Student: Which surface of the target does this nanobody cover? The target is a helix-turn-helix transcriptional regulator from an unclassified Chamaesiphon.

Target sequence: MNELIRRRGFRLSAVASAIDVDRQTISRWTDNAPIGKLIKLSRFTGIPILEVISCFDTEDESASTTAEIQSRGNS

Starting nanobody: EVQLQASGGGLVQAGGSLRLSCAASGRFFFIIRAAWFRQAPGKEREFVTAIRIVTGRPSYTDSVKGRFTISRDNAKNTVYLEMNSLKPEDTAVYYCATIVLKVNTSDFSLRKSDYWGQGTQVTVSS

Predicted structure:
Amino acid sequence: MNELIRRRGFRLSAVASAIDVDRQTISRWTDNAPIGKLIKLSRFTGIPILEVISCFDTEDESASTTAEIQSRGNS
Amino acid sequence: EVQLQASGGGLVQAGGSLRLSCAASGRFFFIIRAAWFRQAPGKEREFVTAIRIVTGRPSYTDSVKGRFTISRDNAKNTVYLEMNSLKPEDTAVYYCATIVLKVNTSDFSLRKSDYWGQGTQVTVSS
């Protein structure tokens, strides 16, 4: 989430303020998040909601099987 | 609850082709990543391929690059694996797995969850 926001030219603090959350709250959206805050983030930044929710698609080696899911090659 | 149904396995001669399907059913979910894994007898389950559902971007293990193609049909909540130029080494039970975002209707939150389908047998004879 944080990298998507920065990559689109927004400051994390500005987004956090606009959607009425602490900056650290956005950083914790790895496994769940309130839908209303995600919609506000999408509207404020102009990032499509589907792209916002795709941020939950992360590599987690501690939760991975012995196989590798290689999403990083096509960012 | 999300349920995954893998199908399309069978017996084929070396050099042949098969198409596997993984259909997801349920309510209040969005698939964000899908993957195929396989397990040959006496071996550990191994990664074959994955697709990021929103972008359509695939990834493949080296041994299947150029022979296998993963794709999606978002309208049907279905993921496909087209397998070409099959080799006896491709013989395995193939499993589909998904990472989904489920909507919790009691608090209006999205939760990341993963689901696995039952396997489908692929047998490649020489």
């Amino acid at each position: 989430m944080n990298e998507l926001i920065r990559r689109r030219g927004f400051r994390l603090s500005a987004v956090a303020s606009a959607i009425d959350v602490d900056r650290q709250t956005i950083s914790r959206w790895t496994d769940n998040a309130p839908i209303g805050k995600l919609i506000k983030l999408s509207r404020f930044t102009g990032i499509p909601i589907l792209e916002v929710i795709s941020c939950f698609d992360t590599e987690d080696e501690s939760a991975s099987t012995t196989a590798e899911i290689q999403s990083r090659g096509n960012s | 609850e999300v349920q995954l149904q893998a199908s399309g396995g069978g017996l084929v001669q070396a050099g042949g082709s098969l198409r596997l399907s993984c259909a997801a059913s349920g309510r209040f979910f969005f698939i964000i990543r899908a993957a195929w894994f396989r397990q040959a007898p006496g071996k550990e389950r191994e990664f074959v391929t994955a697709i990021r559902i929103v972008t359509g971007r695939p990834s493949y293990t080296d041994s299947v690059k150029g022979r296998f193609t993963i794709s999606r049909d978002n309208a049907k909540n279905t993921v496909y694996l087209e397998m070409n130029s099959l080799k006896p080494e491709d013989t395995a039970v193939y499993y589909c797995a998904t990472i989904v975002l489920k909507v919790n209707t009691s608090d209006f939150s999205l939760r990341k969850s993963d689901y696995w389908g039952q396997g489908t047998q692929v047998t490649v004879s020489s």

Tutor: CDR3 runs along the target's Asp31 to Ile35, pairing backbone to backbone, and reaches a hydrophobic patch around Ile53 and Phe56. CDR1 and CDR2 meet the target's acidic Asp57. Numbering is sequential along each chain, with no antibody scheme. All structures and outcomes here are computed predictions, so real binding may differ.

Student: Each step changes the reference, the best design so far. Does L101Y impair binding?

Tutor: No, predicted binding is left intact. In CDR3, Leu101 rests against the target's Ile53 and Phe56. Tyrosine keeps both, reaches Asp31 and hydrogen-bonds to the Phe56 backbone. However, the binder's Leu110 loses its backbone bond to the target's Ala33, so gains and losses may cancel. The reference stays.

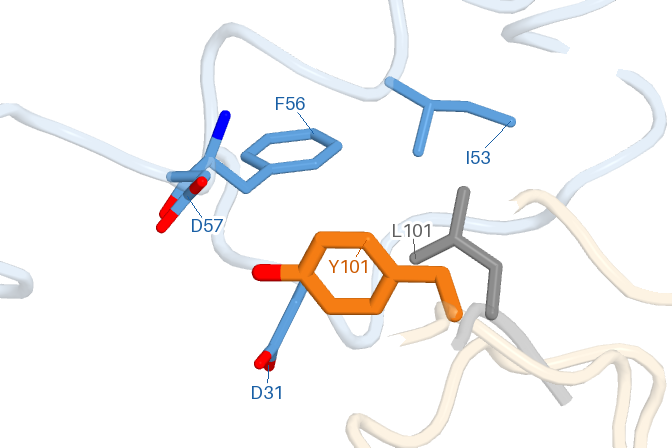
L101Y beside the target's Asp31, Ile53, Phe56 and Asp57, with the old side chain gray, the new one orange and target residues blue. Dashes in these pictures mark polar contacts in a single prediction; the text follows the consensus of the predictions, so the two can differ.

Student: Does R57S leave the target bound more firmly?

Tutor: No, about as firmly in the prediction. Neither arginine nor serine at this CDR2 position makes a lasting contact with the target, and the change is not kept.

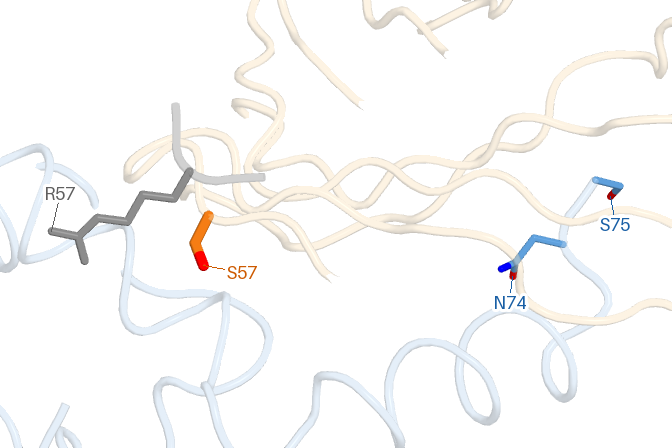
R57S with the target's Asn74 and Ser75.

Student: Would an F108W variant lose grip?

Tutor: No, its modelled grip stays about the same. This CDR3 residue bonds to the target's Ile35 through the backbone, which tryptophan does as well as phenylalanine. Phe108 stays.

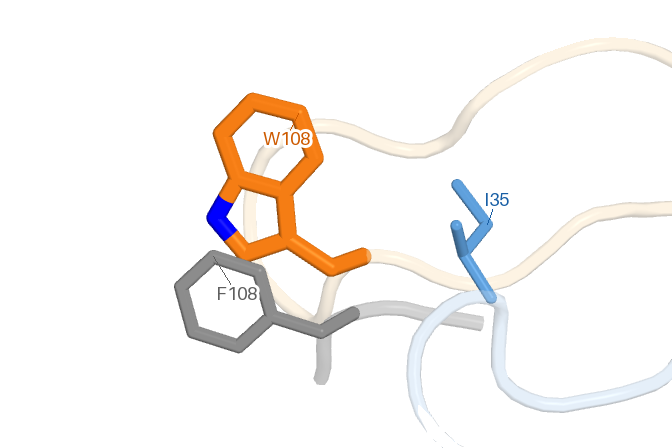
F108W next to the target's Ile35.

Student: What is the expected effect of S109I?

Tutor: It is expected to enhance binding greatly. Ser109 in CDR3 only grazes the target, whereas isoleucine lies against the strand formed by its Asn32, Ala33 and Pro34. A side chain branched at the beta carbon favors an extended backbone, so it may steady the strand pairing while burying more surface. This becomes the reference.

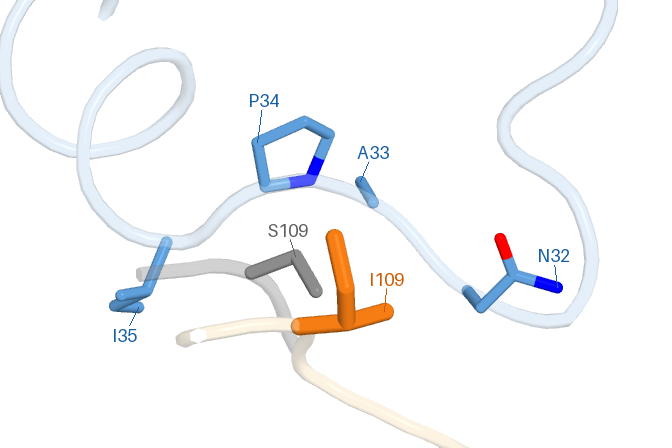
S109I along the target's Asn32, Ala33, Pro34 and Ile35.

Student: Does L110F impair binding?

Tutor: Yes, predicted binding is severely impaired. Leu110 bonds to the backbone of the target's Ala33 and sets its side chain against Ile53. With phenylalanine, the binder has no reliable placement, so there are no new contacts to read. The ring may be too bulky for this space. Leucine stays.

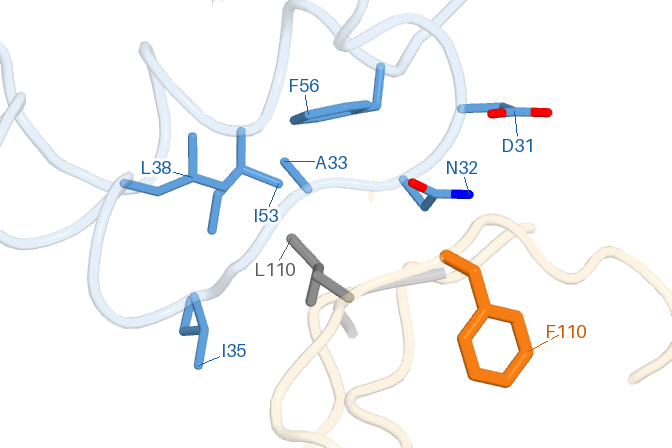
L110F among the target's Ala33, Ile35, Leu38, Ile53 and Phe56.

Student: Is the target held more firmly with R111L?

Tutor: No, less firmly, according to the prediction. Arg111 in CDR3 leans on the target's Asn32, which leucine only brushes. The binder's Val103 and Leu110 also lose touch with the target's Ile35 and Ile53, respectively, suggesting that the loop sits less snugly. Arginine is retained.

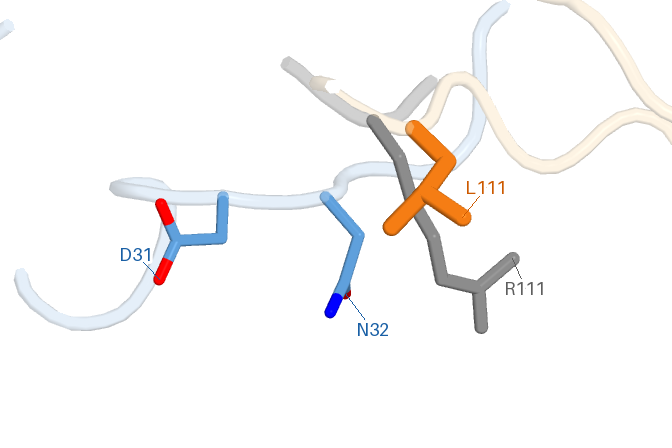
R111L near the target's Asp31 and Asn32.

Student: Would S59N, I109N and L110H together loosen the grip?

Tutor: Yes, the modelled grip loosens sharply, and no dependable binding position emerges. Ser59 in CDR2 has no stable contact in this reference, while Ile109 and Leu110 supply nonpolar contact with the target's strand and Ile53. Making those two polar is a plausible cause, though the changes cannot be separated. None is kept.

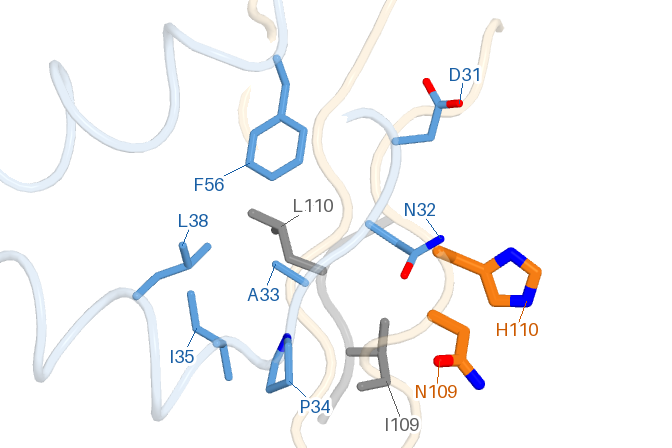
L110H and I109N, with the variant laid onto the earlier design's pose, by the target's Asp31 to Ile35, Leu38 and Phe56.

Student: What should I expect from V54I, V103L and R111V?

Tutor: Essentially no effect on predicted binding. In CDR2, Ile54 keeps valine's contact with the target's Ser54 and adds Ile53. In CDR3, Leu103 still meets the target's Ile35, and Val111 still meets Asn32, though Leu110 loses contact with Ile53. So arginine at 111 seems replaceable, at least in this combination. The reference is unchanged.

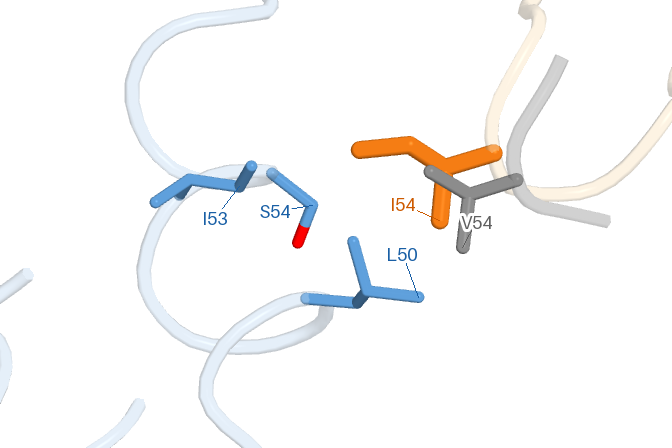
V54I facing the target's Leu50, Ile53 and Ser54.

Student: Do R33H, V54Y and L101M impair binding?

Tutor: No, they improve predicted binding, and the pose shifts. In CDR1, His33 replaces arginine's salt bridge to the target's Asp57 with a hydrogen bond and close contact. Tyr54 extends beyond the target's Ser54 to Leu50 and Glu51, hydrogen-bonding to the latter, which suits a helix face that is partly oily and partly charged. Met101 keeps leucine's contacts with Ile53 and Phe56.

Meanwhile, the binder's Arg52 moves its backbone-directed bond from the target's Asp57 to Thr58, and Lys112 loses its salt bridge to Asp31. This step alone cannot assign the credit, and all three changes enter the reference.

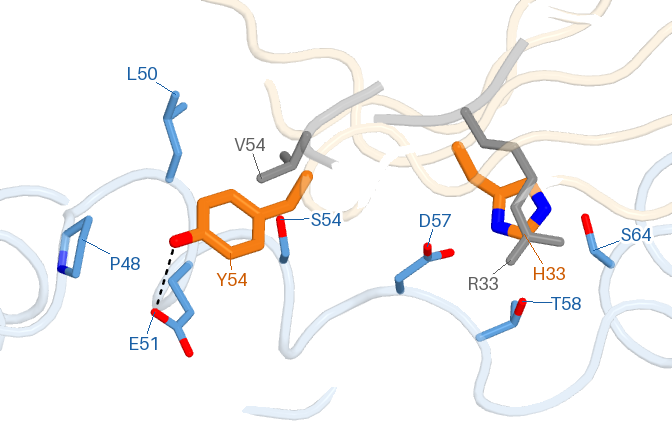
R33H and V54Y with the target's Leu50, Glu51, Ser54 and Asp57.

Student: Does K112R give a firmer hold?

Tutor: Yes, a firmer one is predicted. Like lysine, arginine at this CDR3 position pairs its backbone with the target's Asp31 and hydrogen-bonds to the Phe56 backbone. It actually loses the close packing with Phe56, and the binder's Tyr54 loses contact with the target's Ser54, so the contacts don't explain the gain. Arg112 is carried forward.

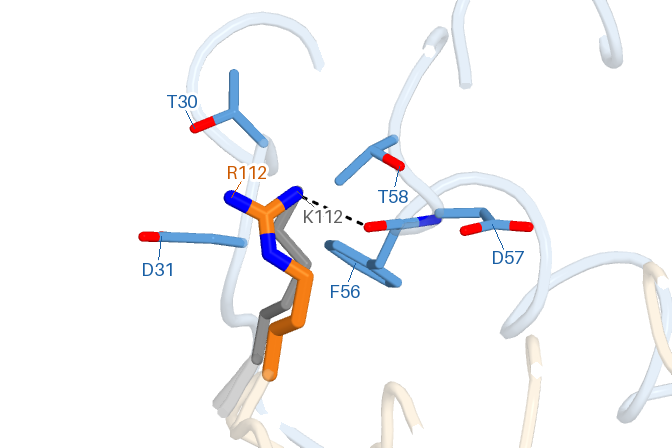
K112R between the target's Asp31 and Phe56.

Student: Would the binder lose grip with F30V?

Tutor: No, the computed grip is about the same. Phe30 in CDR1 covers the target's Leu50 and Ile53, while valine hardly reaches Leu50, and the binder's Ile32 also slips off Ile53. Those contacts appear dispensable, but nothing is gained and Phe30 stays.

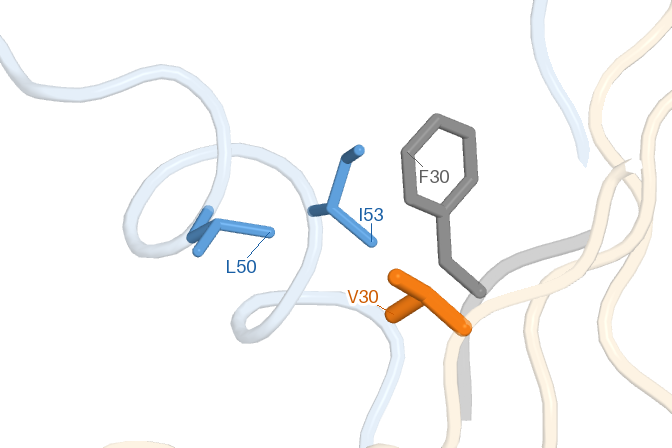
F30V beside the target's Leu50 and Ile53.

Student: And the expected effect of M101L?

Tutor: It is expected to diminish binding. Both side chains touch the target's Ile53 and Phe56, but with leucine the binder's Ile32 loses Ile53, while Leu110 picks up Phe56. Flexible methionine may fit better among these neighbors. This reversal isolates one of the three earlier changes and supports keeping Met101.

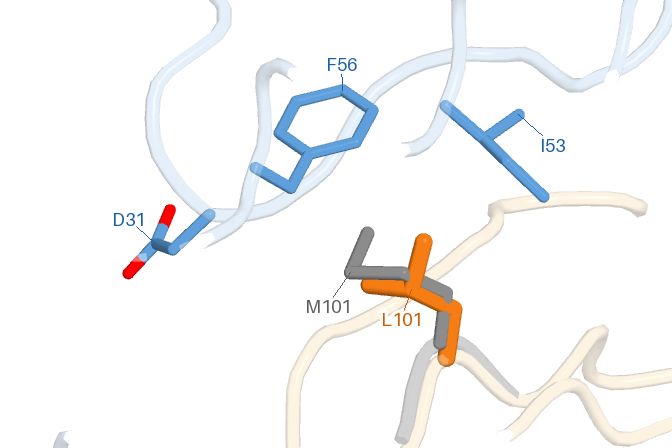
M101L against the target's Asp31, Ile53 and Phe56.

Student: Is binding impaired by I99K, F108L and R111T?

Tutor: Yes, it is predicted to suffer. In CDR3, Lys99 gives up isoleucine's contact with the target's Thr65 for a salt bridge to Asp57. Leu108 keeps the backbone bond to Ile35, and Thr111 still touches Asn32. These contacts reveal no clear culprit, but a new salt bridge evidently guarantees nothing. The set is dropped.

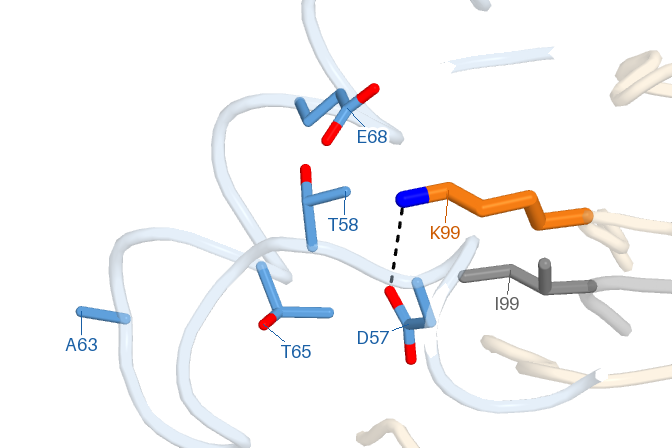
I99K near the target's Asp57, Thr58 and Thr65.

Student: Does I109L leave the target more firmly bound?

Tutor: No, far less firmly in the prediction. Isoleucine spans the target's Asn32, Ala33 and Pro34, but leucine touches only Pro34. The binder's Ile32 and Arg112 also lose packing with the target's Phe56 and Asp31, respectively. Since leucine is the same size and similarly hydrophobic, branching close to the backbone is probably what matters, which fits serine's weaker showing too. Ile109 stays.

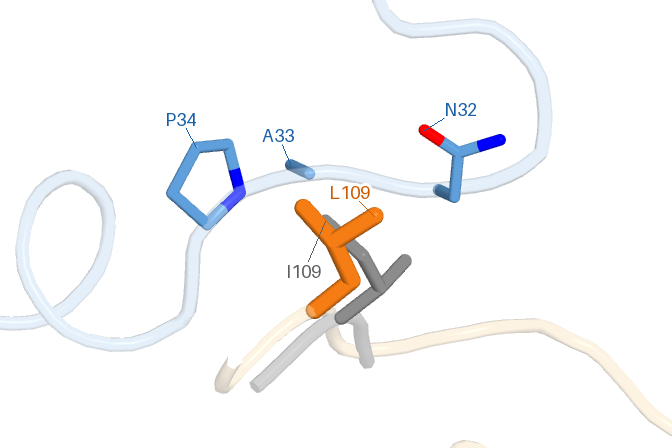
I109L along the target's Asn32, Ala33 and Pro34.

Student: Would H33S cost any grip?

Tutor: Yes, the predicted grip loosens. His33 hydrogen-bonds to the target's Asp57 and nestles against it and Ala63. Serine seems too short to do either, only skimming Asp57 and Thr65. The binder's Arg112 also ends up near the target's Arg72, a like charge. Histidine remains.

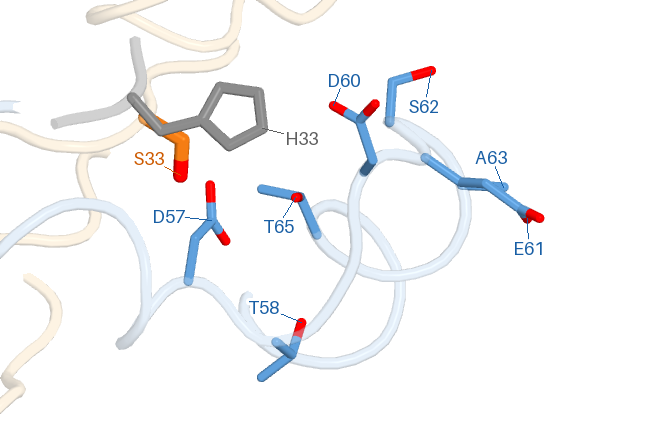
H33S with the target's Asp57, Ala63 and Thr65.

Student: What effect is expected from F30V, I32L and I99K?

Tutor: Next to none on predicted binding. This time Val30 keeps the target's Leu50 and Ile53, and Leu32 in CDR1 matches isoleucine's contacts with Ile53, Phe56 and Asp57. Lys99 leaves Thr65 and scarcely meets Asp57, while the binder's His33, Ala50 and Arg52 gain contact with the target's Glu61. Lysine at 99 can thus be tolerated in some company. The reference stands.

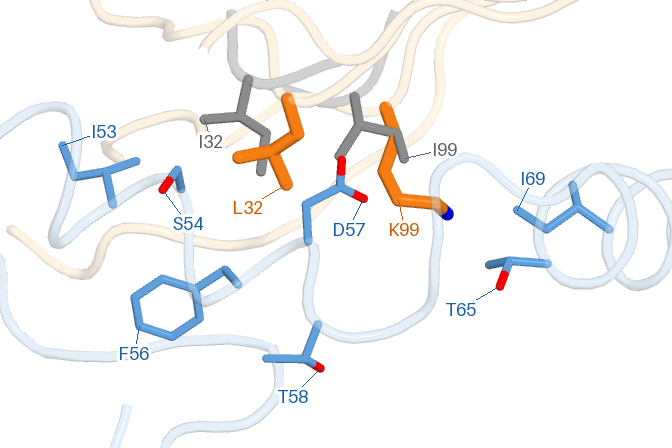
I32L and I99K with the target's Ile53, Phe56, Asp57 and Thr65.

Student: Does S59Y impair binding?

Tutor: Yes, severely in the prediction. In the current reference, the binder's Ser59 hydrogen-bonds to the backbone of the target's Glu61. With tyrosine, the complex settles into no trustworthy arrangement, perhaps because the ring crowds a loop that serine lets come close. Serine stays.

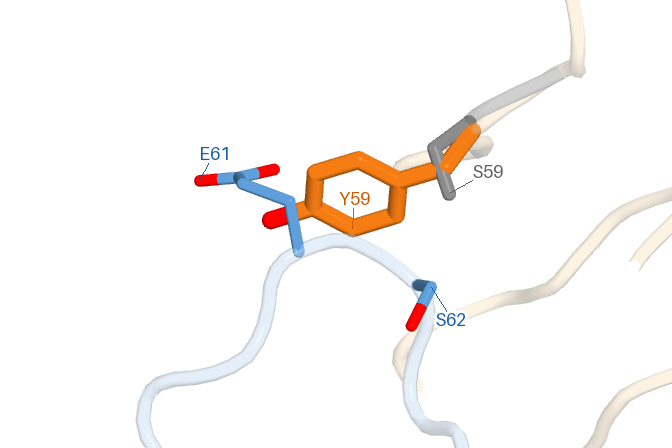
S59Y, with the variant laid onto the earlier design's pose, by the target's Glu61 and Ser62.

Student: So which design is best overall, and what does this target want?

Tutor: The best carries R33H, V54Y, L101M, S109I and K112R. It is predicted to bind far better than the start, with a confidently modelled interface.

Best design: EVQLQASGGGLVQAGGSLRLSCAASGRFFFIIHAAWFRQAPGKEREFVTAIRIYTGRPSYTDSVKGRFTISRDNAKNTVYLEMNSLKPEDTAVYYCATIVMKVNTSDFILRRSDYWGQGTQVTVSS

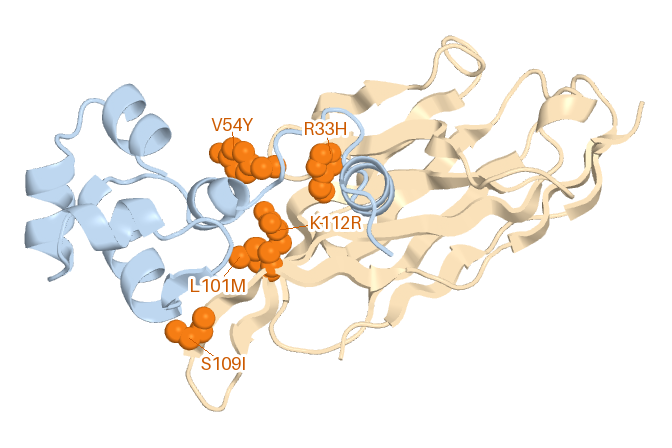
The whole final complex, with the target pale blue, the binder pale orange and side chains that differ from the start as orange spheres.

The predictions favor a CDR3 that pairs with the target's Asp31 to Ile35 through the backbones of binder residues 108, 110 and 112. They prefer beta-branched isoleucine at 109, leucine at 110 and arginine at 112, with flexible methionine at 101 over the target's Ile53 and Phe56.

Along the target's acidic stretch, the favored design has His33 and Arg52 holding Asp57, and a small Ser59 bonding to the Glu61 backbone. Its Tyr54 meets the target's Leu50 and Glu51, though that change is never tested alone. Binder positions 30, 57 and 108 tolerate the single changes tried.

The predictions argue against aromatic bulk at binder positions 59 and 110, leucine at 101, 109 or 111, serine at 33 or 109, and probably polar residues at 109 and 110 together. On this surface, they reward a close fit in shape more reliably than an added salt bridge.